# Mutating a helical minibinder against a Flavobacteriales sorting-domain protein

The target was a secretion system C-terminal sorting domain-containing protein from Flavobacteriales.

Target sequence: MRNIIFFIFYIFIGITQLSAQTGTRHNPMSLQNEEKVVLISPNPATNQITVNASKVSTKVNSIAIYSIIGNEVLNIRPESNTVVMNVANLKKGKYIVKTFFSNGNSEVTTLIKN

Starting minibinder, 78 residues: SIEEEFIEEFIEVAEKVMKGGGSDDNIETFYSRFREVYEEHVEDADDDDEEIEKLFEVYFEIKEAFLEFFKEAKKKQQ

Co-folded model of the target and the binder:
Amino acid sequence: MRNIIFFIFYIFIGITQLSAQTGTRHNPMSLQNEEKVVLISPNPATNQITVNASKVSTKVNSIAIYSIIGNEVLNIRPESNTVVMNVANLKKGKYIVKTFFSNGNSEVTTLIKN
Amino acid sequence: SIEEEFIEEFIEVAEKVMKGGGSDDNIETFYSRFREVYEEHVEDADDDDEEIEKLFEVYFEIKEAFLEFFKEAKKKQQ
């Protein structure tokens, strides 16, 4: 009985601490006026996209594309901040492109695949 | 807020998994329900890309936290 309550409380505290400690996808001071630093074109896409993060000097560690329901459908580890990704095999629909930077930051962008 | 709704659903599902132990069936049931909650909120957001992006970020963080929790449960199980 009490053990179940402790486990729920532990999970809740763990999630709060993990989010705070993992730090962050965090740009608090520019949230209202923030422009994305990752640009994706073309969007909507047909066969390929260019993921362009050349505005910033922080290295791109990886780029992942997720279905809107959260399944990872593509993942690459690029050597450049300008990256071409082949999306021809993705089904028509909406996707999330998540770009992971070497400093621990990330940015998400919606992609529409035709 | 939507973040609070996700956390509330996560706690409810986690409670049910805790009652059933750390079996593979209970873990799979959790991921199925958690994904259903996420999908419902994404459908409600419709074409609001900023809202969908926020939902995804919360979903991603909770999913990673839950996977880490169950990695530890597996270590104790064996």

All structures and binding outcomes described here were predicted by computation, and none was measured.

In the starting model, the binder's third helix lay across target strands bearing Tyr66, Ile96, Lys98, Phe100 and Val108 to Thr110. Its second helix met a target loop at Ile68 and Ile69, while acidic binder residues paired with target Lys36 and Lys94. The first helix touched the target's hydrophobic N-terminal segment. Each candidate was made from the working design, meaning the best design so far, and compared with it.

## Candidate 1: Lys54Arg

Lys54, in the binder's third helix, had no steady contact with the target. For the Lys54Arg variant, predicted binding stayed about the same, and the mutation was set aside. Arginine found no partner either, so this probably just exchanged one positive side chain for another outside the interface.

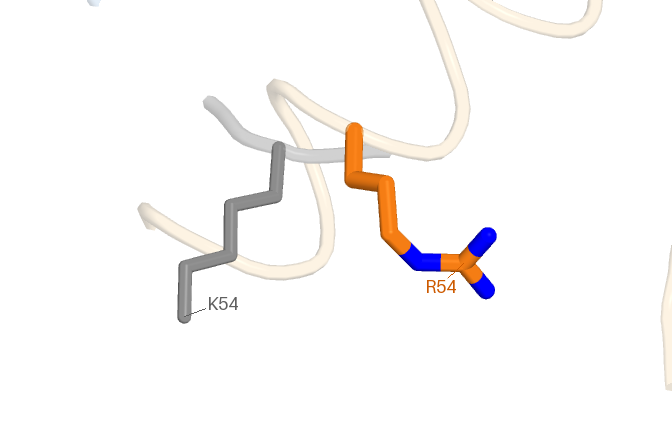
Lys54Arg, with the old side chain gray and the new one orange; target residues, blue in these close-ups, are too distant to appear here. In every panel, a dashed line is a polar contact in that particular model; the text counts only contacts that most of the models share.

## Candidate 2: Lys19Glu

This mutation reversed a charge in the first helix, where Lys19 made no lasting target contact. Carrying Lys19Glu, the binder formed a modelled interaction that roughly matched that of the working design, which stayed in place. The glutamate was equally unengaged, suggesting that charge here mattered little.

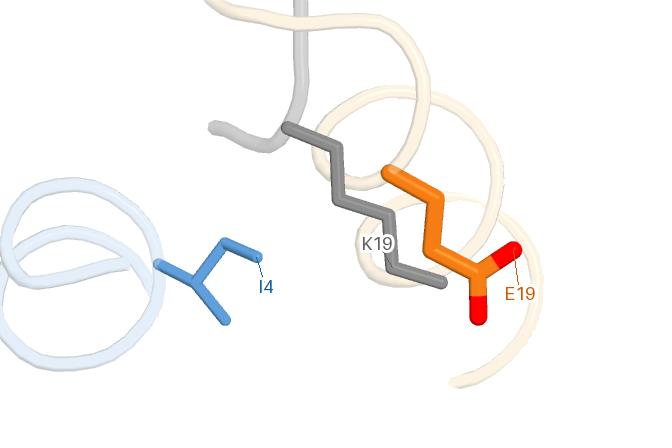
Binder mutation Lys19Glu, shown with target Ile4.

## Candidate 3: Arg35Gln

Arg35, in the second helix, rested against target Ile69. Arg35Gln pushed predicted binding upward, and this candidate became the working design.

Gln35 formed a hydrogen bond to the backbone of target Ile69. The pose shifted, and binder Ala65 took over from binder Phe10 against target Ile11. Loops often leave backbone groups available even where their side chains are hydrophobic, and the shorter, neutral amide of glutamine plausibly suited such a partner better than arginine did.

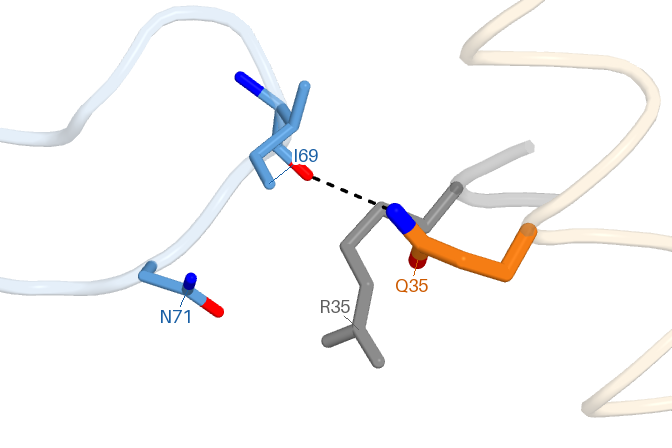
Binder mutation Arg35Gln, shown with target Ile69 and Asn71.

## Candidate 4: Phe69Met

Binder Phe69, late in the third helix, lay against target Ile4 and Phe7. The model suggested that Phe69Met had little effect on recognition of the target, and it was not kept. Methionine retained the contact with Phe7 but not Ile4. A flexible hydrophobic chain apparently served about as well as a ring.

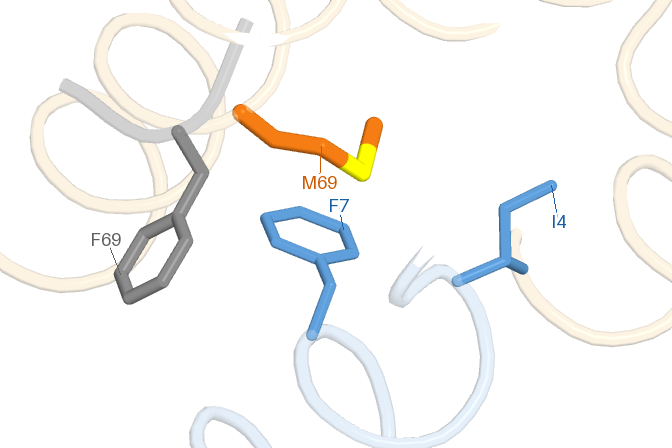
Binder mutation Phe69Met, shown with target Ile4 and Phe7.

## Candidate 5: Phe70Leu

The neighbouring binder residue, Phe70, had no consistent target partner. For the Phe70Leu variant, computed binding was essentially unchanged, so phenylalanine stayed.

Leucine also remained off the interface. Elsewhere, binder Phe10, Val17 and Phe30 met target Ile11, Ile4 and Phe7, respectively, while binder Met18 left target Ile5. Contacts with the target's N-terminal segment seemed able to rearrange with little consequence.

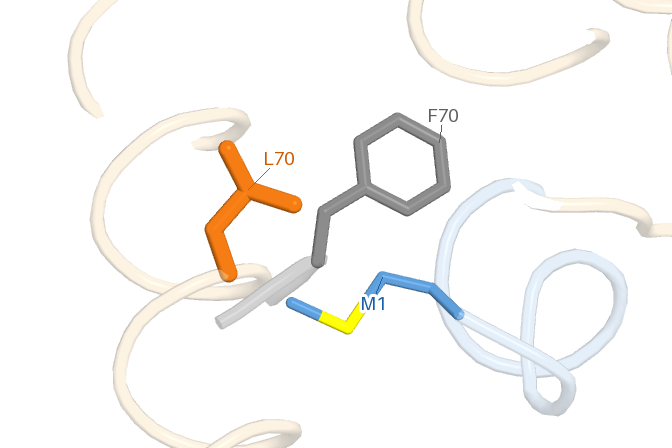
Phe70Leu, shown with target Met1 and the old binder laid onto the new pose.

## Candidate 6: Tyr38Trp and Asp47Glu

Tyr38, in the second helix, hydrogen-bonded to the backbone of target Ile68 and leaned on Ile69. Asp47, in a binder loop, only grazed target Lys94. Carrying both mutations, the binder formed a weaker predicted interaction than the working design did, and the pair was dropped.

Trp38 still touched Ile69 but bonded to its backbone instead of that of Ile68, and Glu47 had no steady contact. In the shifted pose, binder Asp46 and Glu64 engaged target Lys94 and Lys98, respectively. Binder Phe56 traded target Tyr66 and Val108 for Ile68, and binder Phe60 lost target Phe100. The bulkier indole may have displaced the binder along the strands, although neither mutation was tested alone.

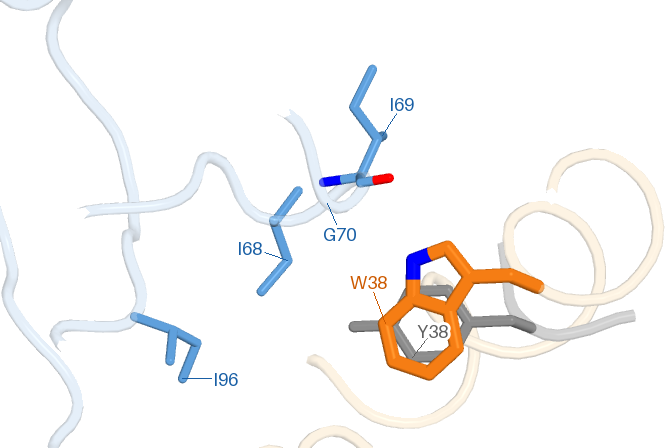
Binder mutation Tyr38Trp, shown with target Ile68, Ile69, Gly70 and Ile96.

## Candidate 7: Asp44Lys and Glu61Asn

Neither Asp44 in the second helix nor Glu61 in the third had a steady target contact. Together, the mutations pushed computed binding upward, and both entered the working design.

Lys44 remained unengaged, and Asn61 just brushed target Leu18. Binder Phe10, Met18 and Phe30 gained contacts with target Ile11, Ile8 and Phe7, respectively, while binder Ala65 lost target Ile11. Similar rearrangements had brought no benefit in candidate 5, so they explained little. Reducing the charge of a very acidic binder may have helped, but neither mutation could be credited separately.

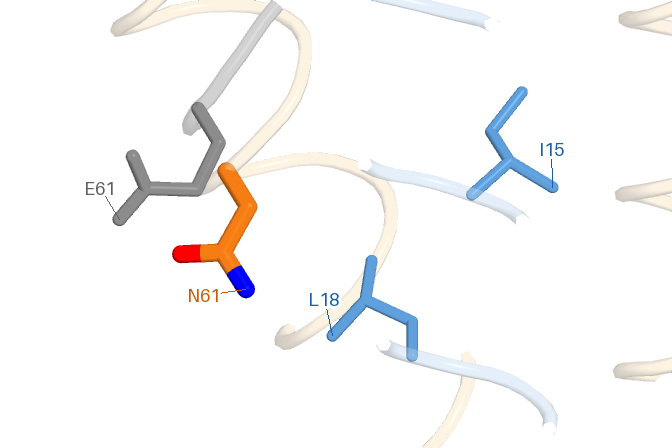
Binder mutation Glu61Asn, shown with target Ile15 and Leu18.

## Candidate 8: Met18Trp and Ile27Asp

Met18 in the first helix touched target Ile8, and Ile27 in the second touched target Ile4. The model suggested that this pair left recognition much as it was, and neither was retained.

Trp18 settled against Ile4, which Asp27 no longer reached. Binder Asn61, Ala65 and Phe66 picked up target Gly14, Tyr10 and Ile11, respectively, and binder Phe10 lost target Ile15. Gains may have offset losses, or this region may simply have contributed little.

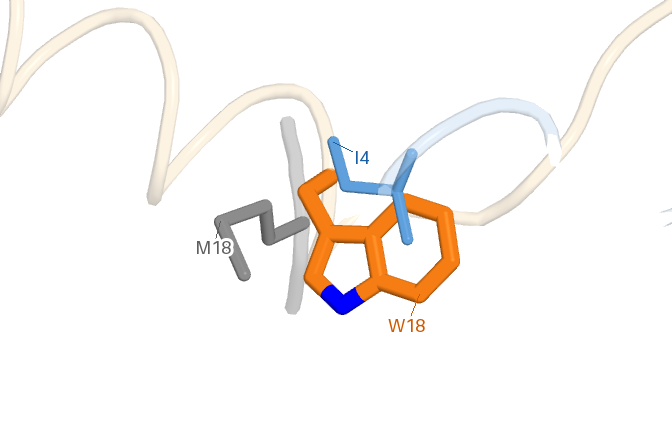
Met18Trp, shown with target Ile4 and the old binder laid onto the new pose.

## Candidate 9: Lys19Glu, Gly22Leu and Glu50Asp

Gly22, in the loop after the first helix, lightly touched target Ile4. Lys19 in the first helix and Glu50 in the third had no stable target partners. For this variant, predicted binding improved, and all three mutations were carried forward.

None of the new residues held a target contact. The pose shifted, however, giving binder Asp47 a backbone hydrogen bond with target Lys94 and bringing binder Ile52 against target Ile96. Binder Phe10, Met18 and Phe69 lost contacts with the target's N-terminal segment. Better seating on the strands was a plausible cause. Lys19Glu alone had been neutral in an earlier background, but the individual contributions here remained unresolved.

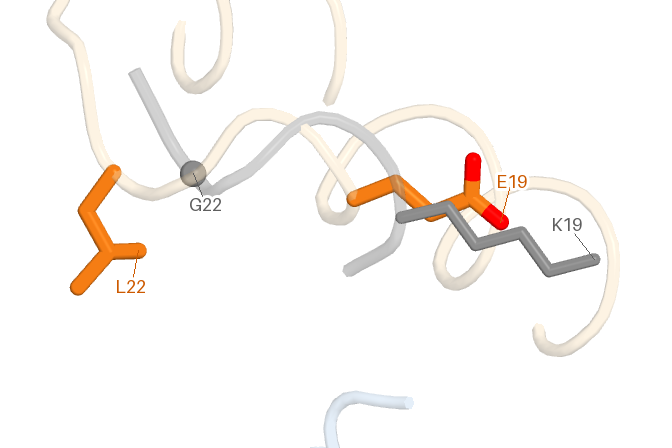
Gly22Leu and Lys19Glu, with the old binder laid onto the new pose and no target residue near enough to draw.

## Candidate 10: Ile27Phe and Glu64Met

In the working design, neither Ile27 in the second helix nor Glu64 in the third steadily touched the target. With both mutations, the binder formed a weaker modelled interaction, and the candidate was discarded.

Neither replacement engaged the target, and binder Ile52 lost target Ile96. That loss suggested an indirect effect, though the contacts did not reveal how it arose.

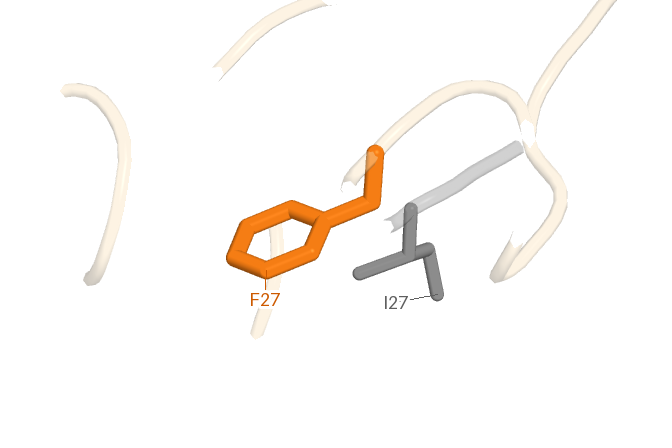
Binder mutation Ile27Phe, with no target residue near enough to draw.

## Candidate 11: Glu39Lys

Glu39, in the second helix, lay against target Ile69. Glu39Lys pushed predicted binding downward, so glutamate stayed.

Lysine still touched Ile69, but the pose moved. Binder Asp47 lost its backbone hydrogen bond with target Lys94, and binder Ile52 left target Ile96. A new hydrogen bond from binder Gln35 to target Asn71 and added contacts with target Ile4 and Phe12 did not compensate. A positive charge may have been unfavorable near this lysine-rich target face.

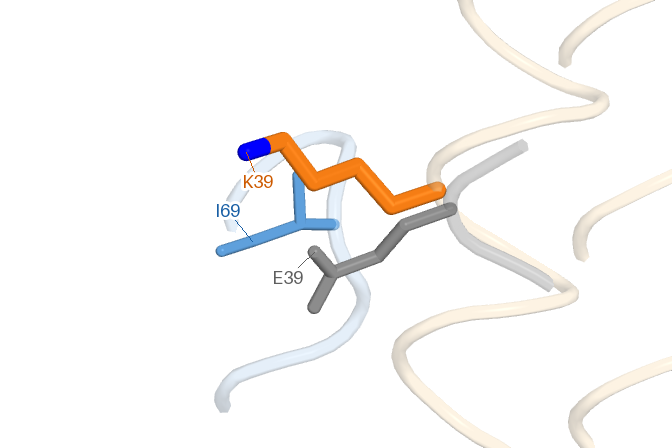
Binder mutation Glu39Lys, shown with target Ile69.

## Candidate 12: Arg33Lys and Phe60Tyr

Arg33 in the second helix had no steady target contact, whereas Phe60 in the third sat against target Lys98 and Phe100. The model suggested that the pair made little difference to recognition, and the working design stood.

Lys33 stayed off the interface, and Tyr60 kept the same partners as phenylalanine. Preserving the aromatic ring probably preserved the fit, with no evident benefit from the hydroxyl.

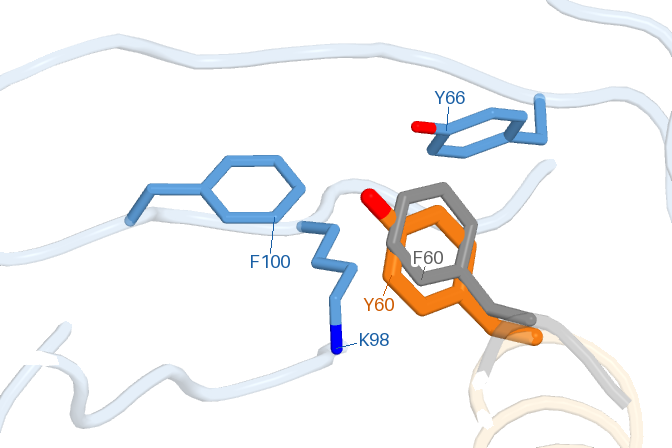
Binder mutation Phe60Tyr, shown with target Tyr66, Lys98 and Phe100.

## Candidate 13: Glu39Arg and Phe60Met

This candidate changed both binder Glu39, beside target Ile69, and binder Phe60, against target Lys98 and Phe100. For this variant, predicted binding deteriorated sharply, and it was rejected.

Arg39 scarcely reached Ile69, and Met60 contacted target Tyr66 instead of the ring's former partners. The pose shifted, removing the backbone hydrogen bonds involving binder Gln35 and Asp47 and parting binder Ile52 from target Ile96. A positive residue at 39 had already proved unfavorable. Losing the ring at 60 may have added to the cost, but that was not isolated.

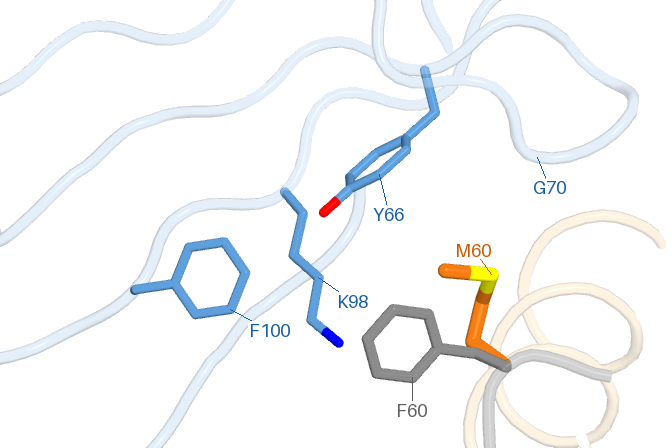
Binder mutation Phe60Met, shown with target Tyr66, Gly70, Lys98 and Phe100.

## Candidate 14: Met18Ile, Gly20Glu and Phe60Tyr

Met18 and Gly20, in the first helix, lacked steady target contacts, while binder Phe60 touched target Lys98 and Phe100. Carrying these mutations, the binder formed a weaker computed interaction than the working design did, and none was kept.

Tyr60 again held the ring's contacts, Ile18 grazed target Ile8, and Glu20 found no partner. As the pose shifted, binder Ile11 met target Phe12 and binder Asp47 lost its backbone hydrogen bond with target Lys94. Since tyrosine had been tolerated in candidate 12, the first-helix mutations were the likelier cause.

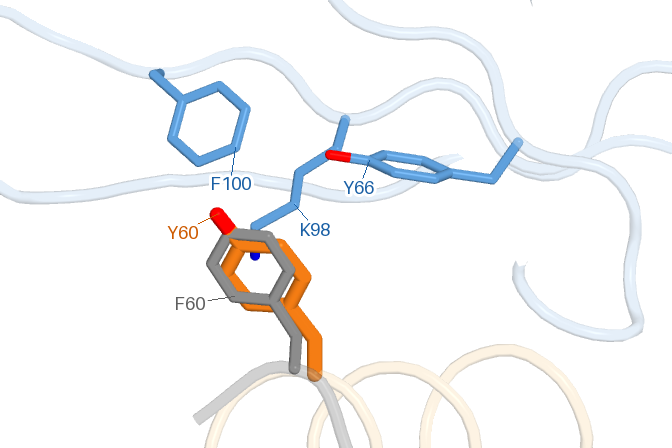
Binder mutation Phe60Tyr in this candidate, shown with target Tyr66, Lys98 and Phe100.

## Candidate 15: Asp46Ala, Lys54Arg and Glu68Ala

The binder's loop residue Asp46 and third-helix residues Lys54 and Glu68 had no lasting target partners. These mutations moved predicted binding basically nowhere and were not adopted.

Ala46 brushed target Lys94, Ala68 met target Tyr10, and Arg54 stayed unengaged. Binder Asp47 lost both its salt bridge and its backbone hydrogen bond with Lys94, suggesting that those links were dispensable or were offset by the new contacts.

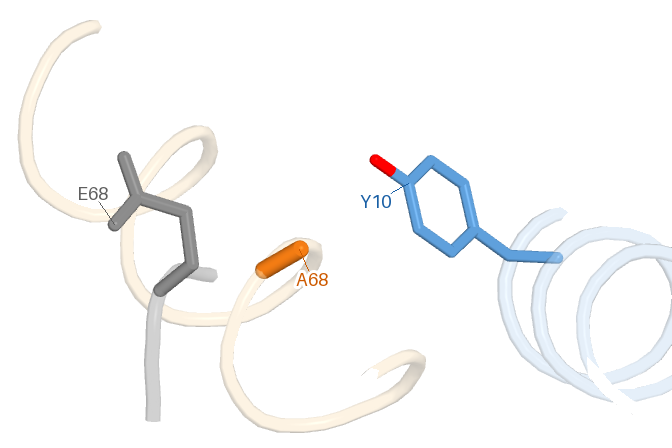
Binder mutation Glu68Ala, shown with target Tyr10.

## Candidate 16: Tyr38Glu

Binder Tyr38 still hydrogen-bonded to the backbone of target Ile68 and rested on Ile69. The model suggested that Tyr38Glu severely hindered recognition, so tyrosine was retained.

Glu38 touched Ile69 but made no bond to the loop backbone. Binder Gln35 and Asp47 also lost their backbone hydrogen bonds, and binder Ile52 left target Ile96, despite a new salt bridge between binder Glu57 and target Lys98. A shorter, charged side chain probably could neither cover the hydrophobic loop as well nor replace tyrosine as a hydrogen-bond donor.

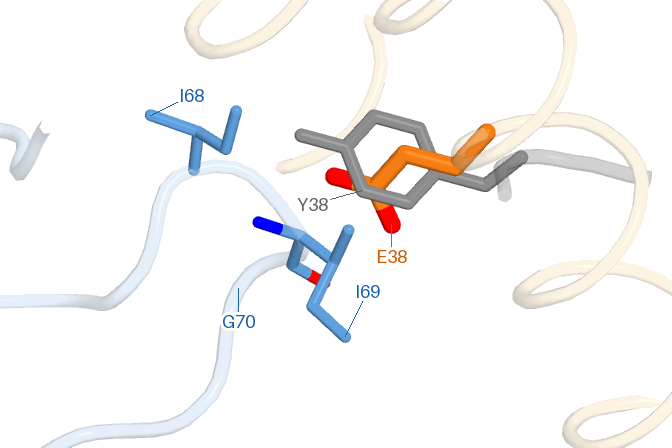
Binder mutation Tyr38Glu, shown with target Ile68, Ile69 and Gly70.

## The resulting design

Candidate 9 was the best overall, carrying Lys19Glu, Gly22Leu, Arg35Gln, Asp44Lys, Glu50Asp and Glu61Asn. Its predicted binding was far better than that of the starting design, and its interface was modelled with confidence.

Final sequence: SIEEEFIEEFIEVAEKVMEGGLSDDNIETFYSRFQEVYEEHVEKADDDDDEIEKLFEVYFNIKEAFLEFFKEAKKKQQ

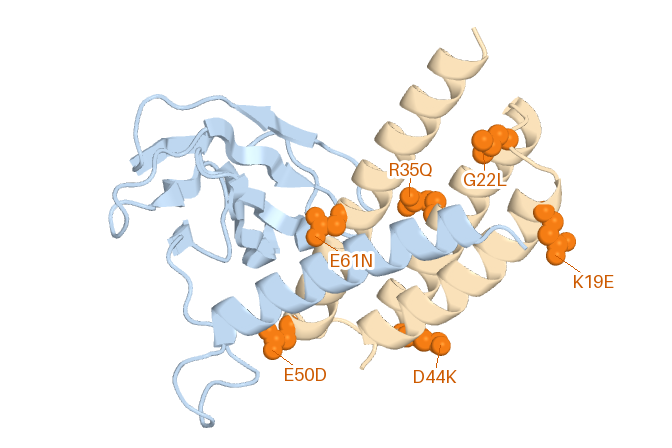
The whole final complex, with the target pale blue, the binder pale orange and side chains that differ from the start as orange spheres.

## What the predictions favored

At the target's Ile68 and Ile69 loop, the predictions favored binder side chains that could hydrogen-bond to the backbone: glutamine at 35, the only mutation to help on its own, and tyrosine at 38. Binder Glu39, Val42 and Tyr59 completed the packing around this loop.

On the strands, the favored design placed hydrophobic binder Ile52 and Phe56 against target Ile96, and an aromatic ring at 60 against target Lys98 and Phe100. Binder Asp47 and Asp49 paired with target Lys94, while binder Glu53 paired with target Lys36 and hydrogen-bonded to target Thr110. Positions 42, 49, 52, 53, 56 and 59 were never mutated, so their roles rested on modelled contacts alone.

The predictions argued against glutamate at binder position 38 and positive charge at 39. Tryptophan at 38 and methionine at 60 were also suspect, though tested only alongside other mutations. Extra contacts with the target's N-terminal segment brought no reliable gain. The contact between binder Ile52 and target Ile96 was a more useful guide: it appeared with a predicted improvement, and every candidate that lost it was predicted to bind less well.